Interviewer: The target is an Hpt domain-containing protein from Pseudomonas, possibly just one domain of it.

Target sequence: MKAPWVSGLERSAPDRPDAPGSFQLSAEDKRVLTHMFLETSHEDLQLLECALLGAQPGEVLHRVHRLHGAALTAGATPMLAELESFERVLREAAHIPTDSQERLIRLRQQLAQYQQR

Starting nanobody, numbered sequentially along the chain: QVKLEESGGGLVQAGRSLRLSCAASEHLSSLKAMGWFRQAPGKERESVAVIRISDGAASYADSVKGRFTISRDNAKKTLYLQMNSLKPEDTAVYYCAAVQRGSSKWGSWGQGTQVTVSS

In silico complex, binder last:
Amino acid sequence: MKAPWVSGLERSAPDRPDAPGSFQLSAEDKRVLTHMFLETSHEDLQLLECALLGAQPGEVLHRVHRLHGAALTAGATPMLAELESFERVLREAAHIPTDSQERLIRLRQQLAQYQQR
Amino acid sequence: QVKLEESGGGLVQAGRSLRLSCAASEHLSSLKAMGWFRQAPGKERESVAVIRISDGAASYADSVKGRFTISRDNAKKTLYLQMNSLKPEDTAVYYCAAVQRGSSKWGSWGQGTQVTVSS
């Protein structure tokens, strides 16, 4: 049985830029897209922490879903694997998973590692 | 341990507003987060709003989104909850709470302040 906070929330395709084959991305355009990814993901991780501390499952799922879409677009592979797992557990569980703080810590580390590439 | 003291509760008519305050015994920068919780008679305590002290990022329970606003004043060492468009179901004891830096647990709690919303 789905958790109550998932009712009515459909899994949508993550946002991503048009990419392959039909456009030219300059080095500057890639830098701008990377900066946007980092800035929005830092903000979403901060809001995720608030939602976890407040035990607010709907908001937790919302922030994880946004991060998932952004990581997919940015090709942030370690974050993507973590976010896919986290989102799946949130959609299946009646409660926020007890390991959610550990997942948040890992996500922060993965974003920092992506930024340093 | 930070000490927390709530004030501003009372009896108010539905549709009206109330602002709660929470005075902290030390500078808020020693804390990771602060929040408001509430407990109605016969119900479990629930989170209402949480704010990260470092950057002001805030999260709210669905039942209060758009009506309640959490904020803080670092200079006054005070946390606020602005409660607008109050409903009888907001009737509860409201608690201020804090998370110390380096923790993920609500380790400090106030004594609570009663808010009663009449129809």

Designer: All structures and outcomes here are model predictions, untested by experiment.

Interviewer: What verdict would you give Ala58Trp, in the binder's CDR2?

Designer: Very unfavourable; predicted binding falls sharply. Ala58 only grazes the target's Leu47 and Cys50, and with tryptophan there the model cannot place the binder reliably. The large ring probably doesn't fit. The starting design stays the incumbent.

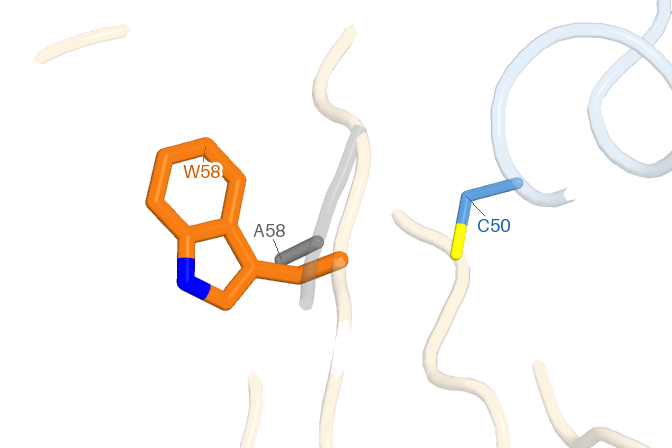
Ala58Trp beside the target's Cys50, with the old side chain in gray, the new one in orange and target residues in blue. These views use one predicted model apiece and draw its polar contacts as dashes; some don't hold up in repeat predictions, and the text doesn't count them.

Interviewer: Is Ser104Ile, in CDR3, a gain or a loss?

Designer: Seemingly a gain in predicted binding. Both residues rest against the target's Gln101, but isoleucine offers more nonpolar surface, which may cover the glutamine's carbon chain better. This variant becomes the incumbent.

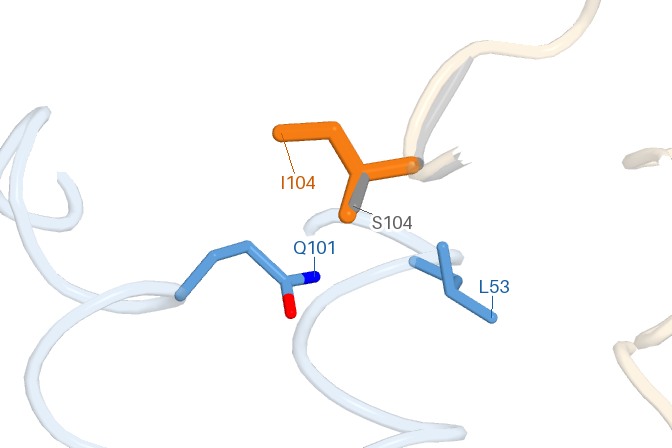
Ser104Ile with the target's Leu53 and Gln101.

Interviewer: What's the verdict on Arg52Leu, in CDR2?

Designer: Favourable: predicted binding improves greatly. Arg52 lies against the target's Gln46 and Cys50, hydrogen-bonds to Gln46 and forms a salt bridge with Glu49, but it also sits near the target's positive Arg108. Leucine gives up those polar bonds and packs against Gln46, Glu49 and Cys50, while the binder's Asp55 comes to rest on Gln46. I infer that snug packing and relief from charge repulsion outweigh the lost bonds. Leu52 is carried forward.

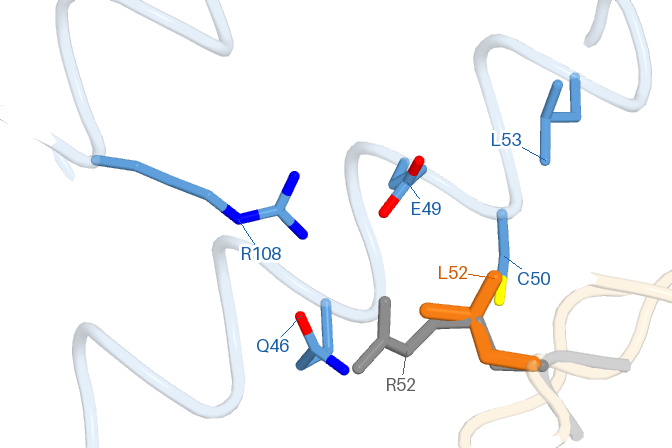
Arg52Leu with the target's Gln46, Glu49, Cys50, Leu53 and Arg108.

Interviewer: Would Val99Ile, in CDR3, tighten or loosen the grip?

Designer: Neither, likely, according to the model. Valine just brushes the target's Leu53, and the longer isoleucine presses against it. However, the binder's Val50 loses its own contact with Leu53, so one contact may simply replace another. The incumbent keeps Val99.

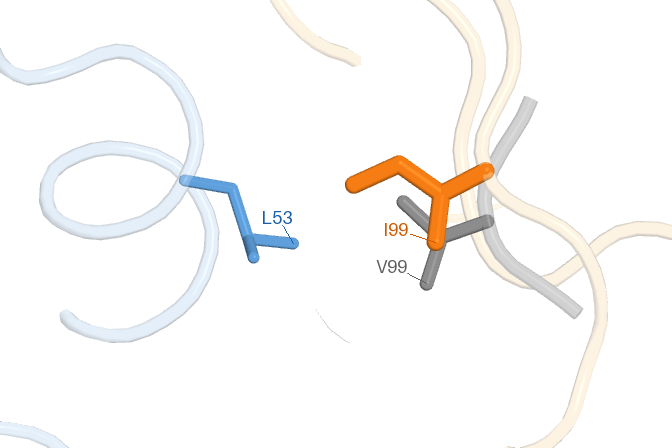
Val99Ile beside the target's Leu53.

Interviewer: How would you judge Ile104Gly+Trp106Tyr, both in CDR3?

Designer: Very unfavourable; modelled binding goes far down. Glycine gives up the packing on the target's Gln101 and only skims Leu53. Tyrosine, like tryptophan, lies against Leu53 and hydrogen-bonds to its backbone, though with a smaller ring. Lost surface and a floppier loop could both contribute, and this step can't separate the swaps. Neither is kept.

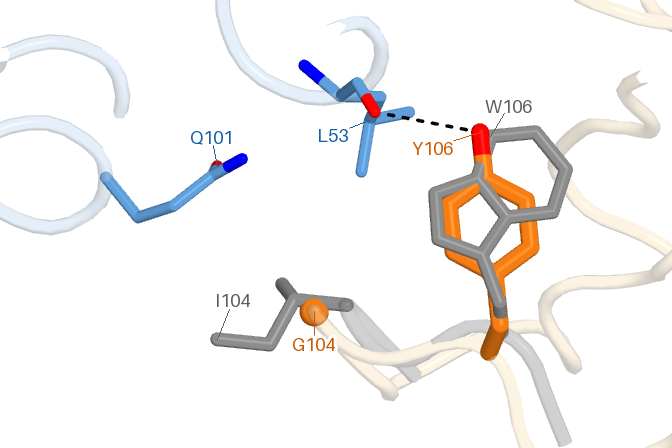
Ile104Gly+Trp106Tyr with the target's Leu53 and Gln101.

Interviewer: Do you see Ser59Arg, in CDR2, as a gain or a loss?

Designer: Apparently a heavy loss in predicted binding. Serine sits against the target's Cys50 and hydrogen-bonds to Gln56. With arginine, no dependable binding arrangement emerges, which suggests that a long, charged side chain is hard to accommodate here. The incumbent stands.

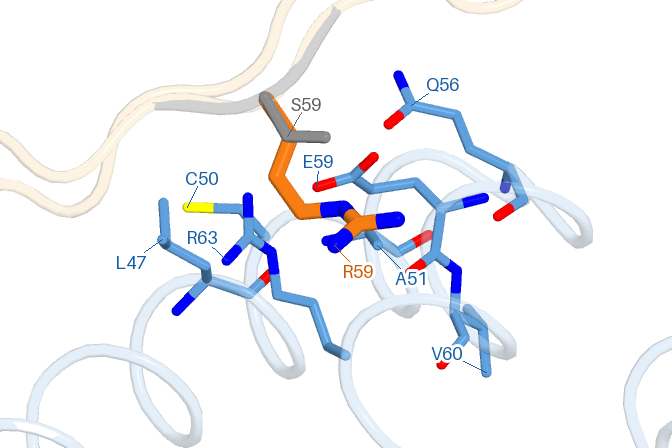
Ser59Arg laid onto the earlier design's pose, with target residues including Leu47, Cys50, Gln56 and Glu59.

Interviewer: And the verdict on Leu52Ile+Ser59Gly?

Designer: Unfavourable, with weaker predicted binding. Isoleucine, which branches closer to the backbone, keeps the target's Glu49 and Cys50 but no longer packs on Gln46. Glycine loses the hydrogen bond to Gln56 and hardly reaches Cys50. Both swaps thin the interface, so either could be responsible, and both are dropped.

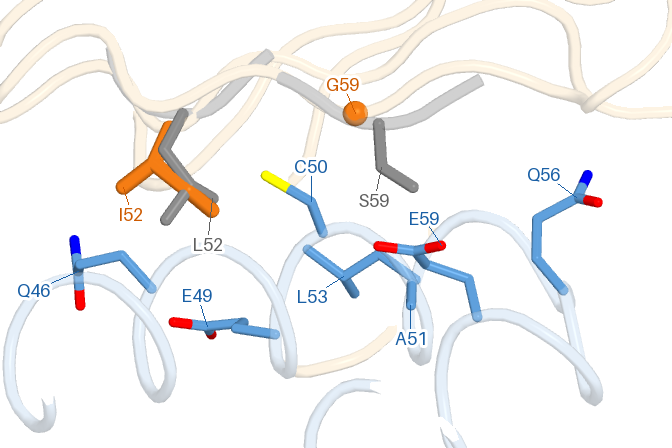
Leu52Ile+Ser59Gly with target residues including Gln46, Glu49, Cys50 and Gln56.

Interviewer: Does Val99Ala tighten the hold or loosen it?

Designer: Loosen it, the model predicts. Valine's light touch on the target's Leu53 disappears, and the binder's Val50 stops packing on Cys50. Since isoleucine is tolerated and alanine costs something, position 99 may need at least valine's bulk to support its neighbours. Val99 stays.

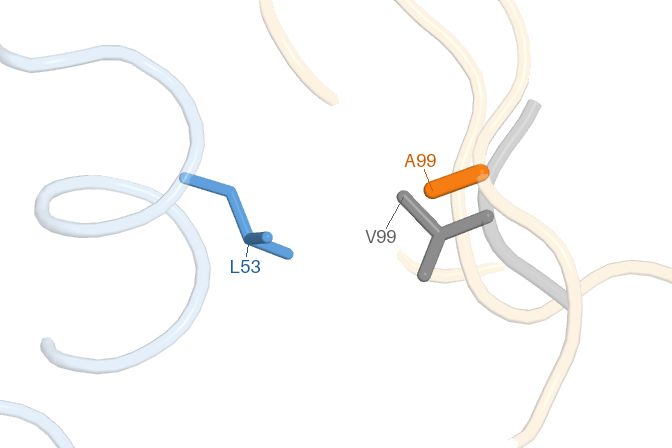
Val99Ala beside the target's Leu53.

Interviewer: What verdict does Lys32Asp, in CDR1, get?

Designer: Unfavourable; computed binding goes down. Lysine forms a salt bridge with the target's Glu49, whereas the short, negative aspartate makes no lasting contact. Losing that charge pairing is the likely cost, and the incumbent keeps its lysine.

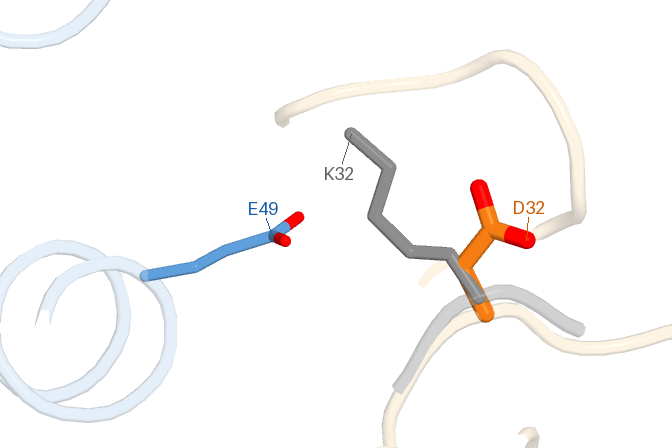
Lys32Asp with the target's Glu49.

Interviewer: Is Lys32Gln+Ser59Arg a gain or a loss, in your view?

Designer: Seemingly a large loss, as modelled. Neutral glutamine can't replace lysine's salt bridge to the target's Glu49, and arginine displaces the serine that contacts Cys50 and Gln56. The binder's placement becomes too uncertain to read new contacts. Ser59Arg alone does that too, so we learn little about glutamine. The incumbent is unchanged.

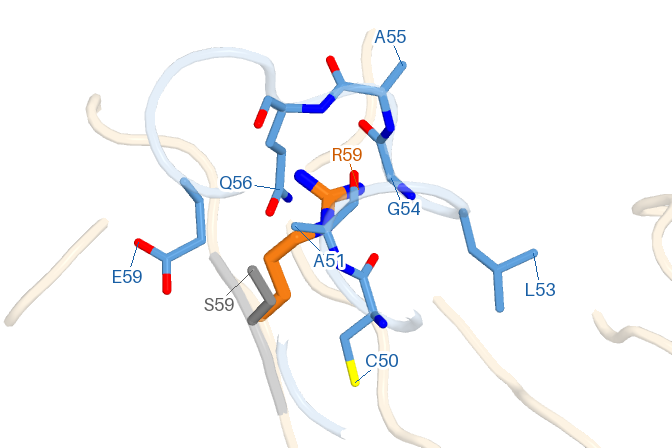
The Ser59Arg swap laid onto the earlier design's pose, with target residues including Cys50, Ala51, Gln56 and Glu59.

Interviewer: What's the verdict on Asp55Phe+Ile104Leu, in CDR2 and CDR3?

Designer: Unfavourable: predicted binding weakens. Asp55 both touches and hydrogen-bonds to the target's Gln46, and phenylalanine keeps only the touch. Leu104 rests on Gln101 as isoleucine does. The missing hydrogen bond is the visible suspect, but leucine's different shape may matter too. Neither swap is adopted.

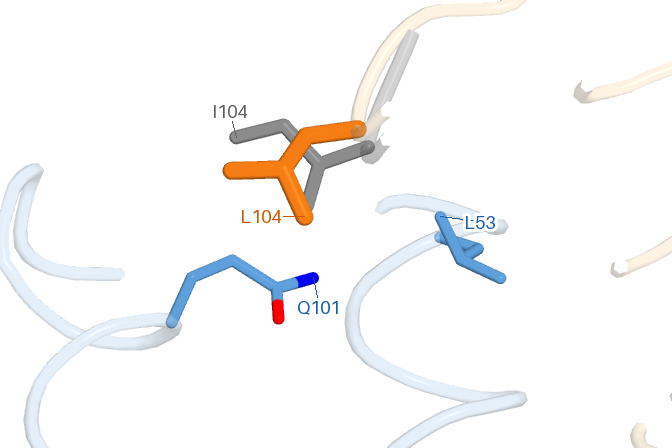
The Ile104Leu swap with the target's Leu53 and Gln101.

Interviewer: Would Ser59Val+Arg101Leu, also in CDR2 and CDR3, tighten or loosen the grip?

Designer: Tighten it, by prediction. Valine gives up serine's hydrogen bond to the target's Gln56, but packs on Leu47 as well as Cys50, a nonpolar patch that should suit it. The binder's position 101 has no stable target contact as arginine or leucine. The contacts point to valine, though the swaps come together and neither can take sole credit. Both enter the incumbent.

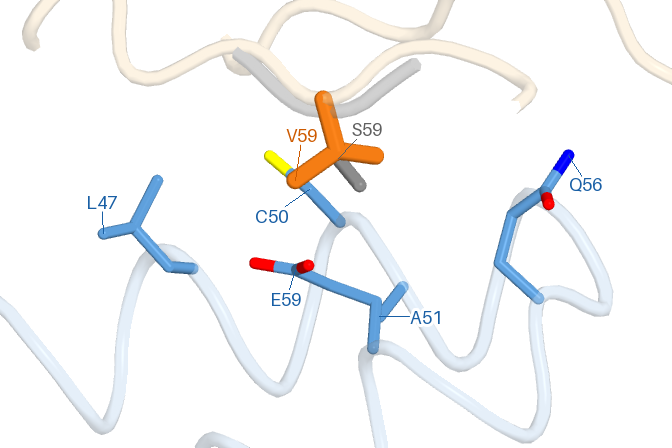
The Ser59Val swap with the target's Leu47, Cys50, Ala51, Gln56 and Glu59.

Interviewer: What verdict would you give Val59Ala?

Designer: Unfavourable; expected binding drops. Alanine still touches the target's Cys50 but falls short of Leu47. With the binder's Leu101 unchanged, this isolates a contribution from valine. The site seems to want enough nonpolar bulk to reach both residues, without arginine's length and charge. Val59 remains.

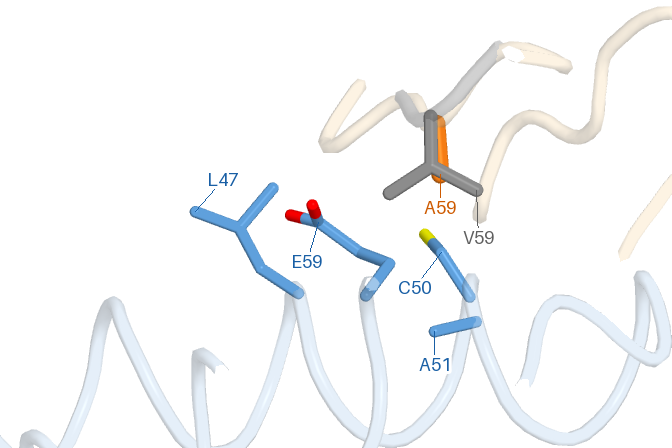
Val59Ala with the target's Leu47, Cys50, Ala51 and Glu59.

Interviewer: Gain or loss for Gly107Ser, in CDR3?

Designer: Seemingly neither; a wash in the predictions. Neither glycine nor serine makes a sustained contact with the target, and the loop appears to tolerate the small addition. The incumbent keeps Gly107.

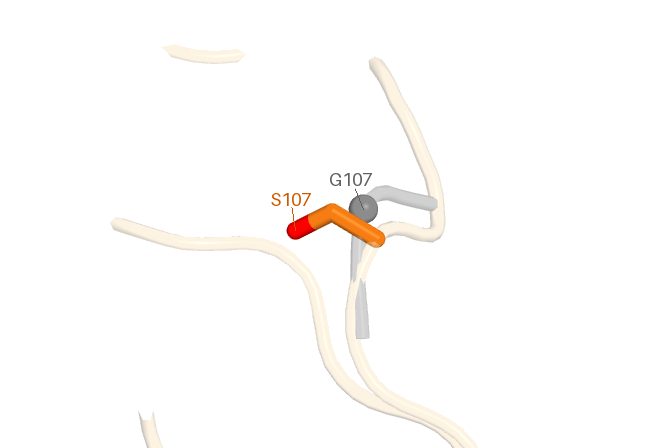
Gly107Ser, with no target residue close enough to be drawn.

Interviewer: What's your verdict on Asp55Tyr+Val99Ile?

Designer: Unfavourable, with weaker modelled binding. Tyrosine lies against the target's Gln46 without aspartate's hydrogen bond, while Ile99 firms up the contact with Leu53. Val99Ile alone is about neutral on an earlier incumbent, so the cost probably comes from position 55. Both swaps are left out.

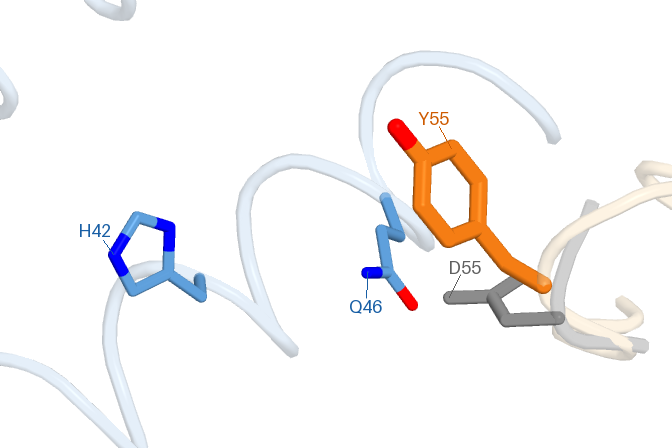
The Asp55Tyr swap with the target's His42 and Gln46.

Interviewer: Would Asp55Leu+Ala58Tyr tighten or loosen things?

Designer: Loosen them greatly, the model says. Leucine touches the target's Gln46 but can't hydrogen-bond to it, and Tyr58, for all its size, still only grazes Leu47 and Cys50. The binder's Val59 also loses the target's Leu47, and its framework Lys65 loses a salt bridge to the target's Glu59. A ring at 58 may push this region out of place, consistent with the tryptophan result, though Leu55 may share the cost. The incumbent holds.

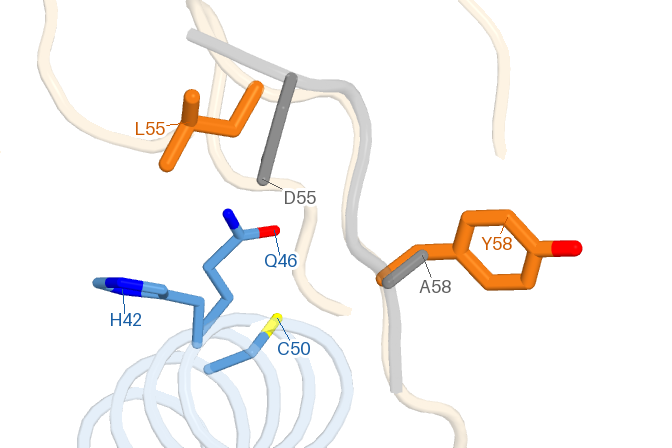
Asp55Leu+Ala58Tyr with the target's His42, Gln46 and Cys50.

Interviewer: How do you rate Ile104Gly by itself?

Designer: Unfavourable; predicted binding goes down. The packing on the target's Gln101 vanishes, leaving a faint touch on Leu53, which supports the value of a sizeable side chain here. The drop is smaller than with Ile104Gly+Trp106Tyr, hinting that tyrosine adds a cost, although the incumbents differ. Ile104 stays.

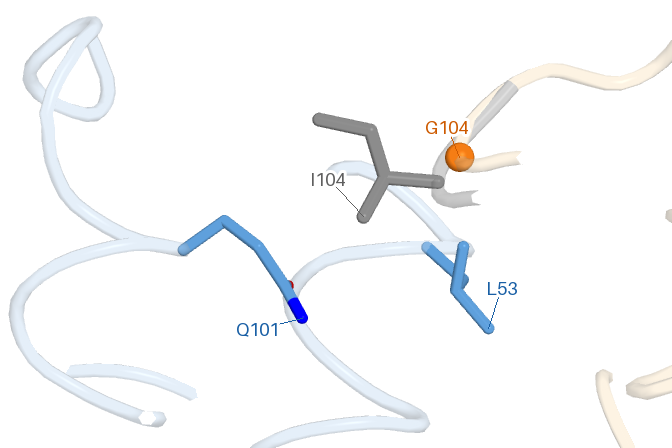
Ile104Gly with the target's Leu53 and Gln101.

Interviewer: Which design comes out best overall?

Designer: The one carrying Arg52Leu+Ser59Val+Arg101Leu+Ser104Ile. It is predicted to bind far better than the start, with a confidently modelled interface.

Its sequence: QVKLEESGGGLVQAGRSLRLSCAASEHLSSLKAMGWFRQAPGKERESVAVILISDGAAVYADSVKGRFTISRDNAKKTLYLQMNSLKPEDTAVYYCAAVQLGSIKWGSWGQGTQVTVSS

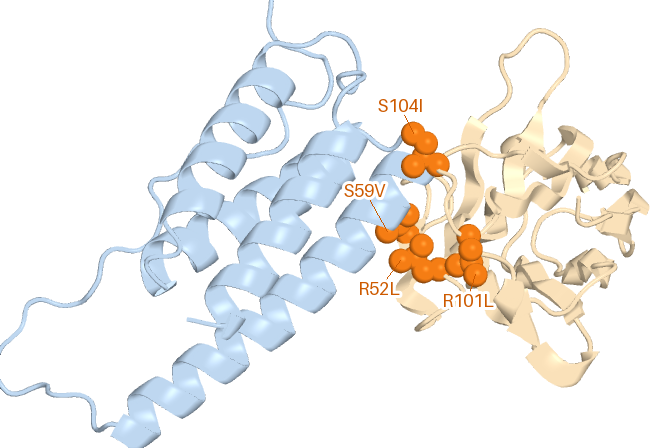
The whole final complex, with the target in pale blue, the binder in pale orange and the side chains that differ from the start as orange spheres.

Interviewer: So what does this target want from a binder?

Designer: The predictions favour compact nonpolar side chains along the target helix running from Gln46 to Gly54. The binder's Leu52 covers Gln46, Glu49 and Cys50, its Val59 spans Leu47 and Cys50, and its Val50 also rests on Cys50. In CDR3, they favour isoleucine at 104 against the target's Gln101 and at least valine's bulk at 99, with Trp106 packing on the target's Leu53 and hydrogen-bonding to its backbone.

Among polar contacts, they favour a positive Lys32 facing the target's Glu49 and probably Asp55, for its hydrogen bond to Gln46, though 55 never changes alone. In the binder's framework, Ser47 hydrogen-bonds to the target's Gly54 backbone and Gln56, and Lys65 pairs with the target's Glu59, but no swap probes either.

On the binder, the predictions argue against large rings at 58, arginine at 52 or 59, a negative charge at 32, and trimming 59, 99 or 104 until they lose their packing.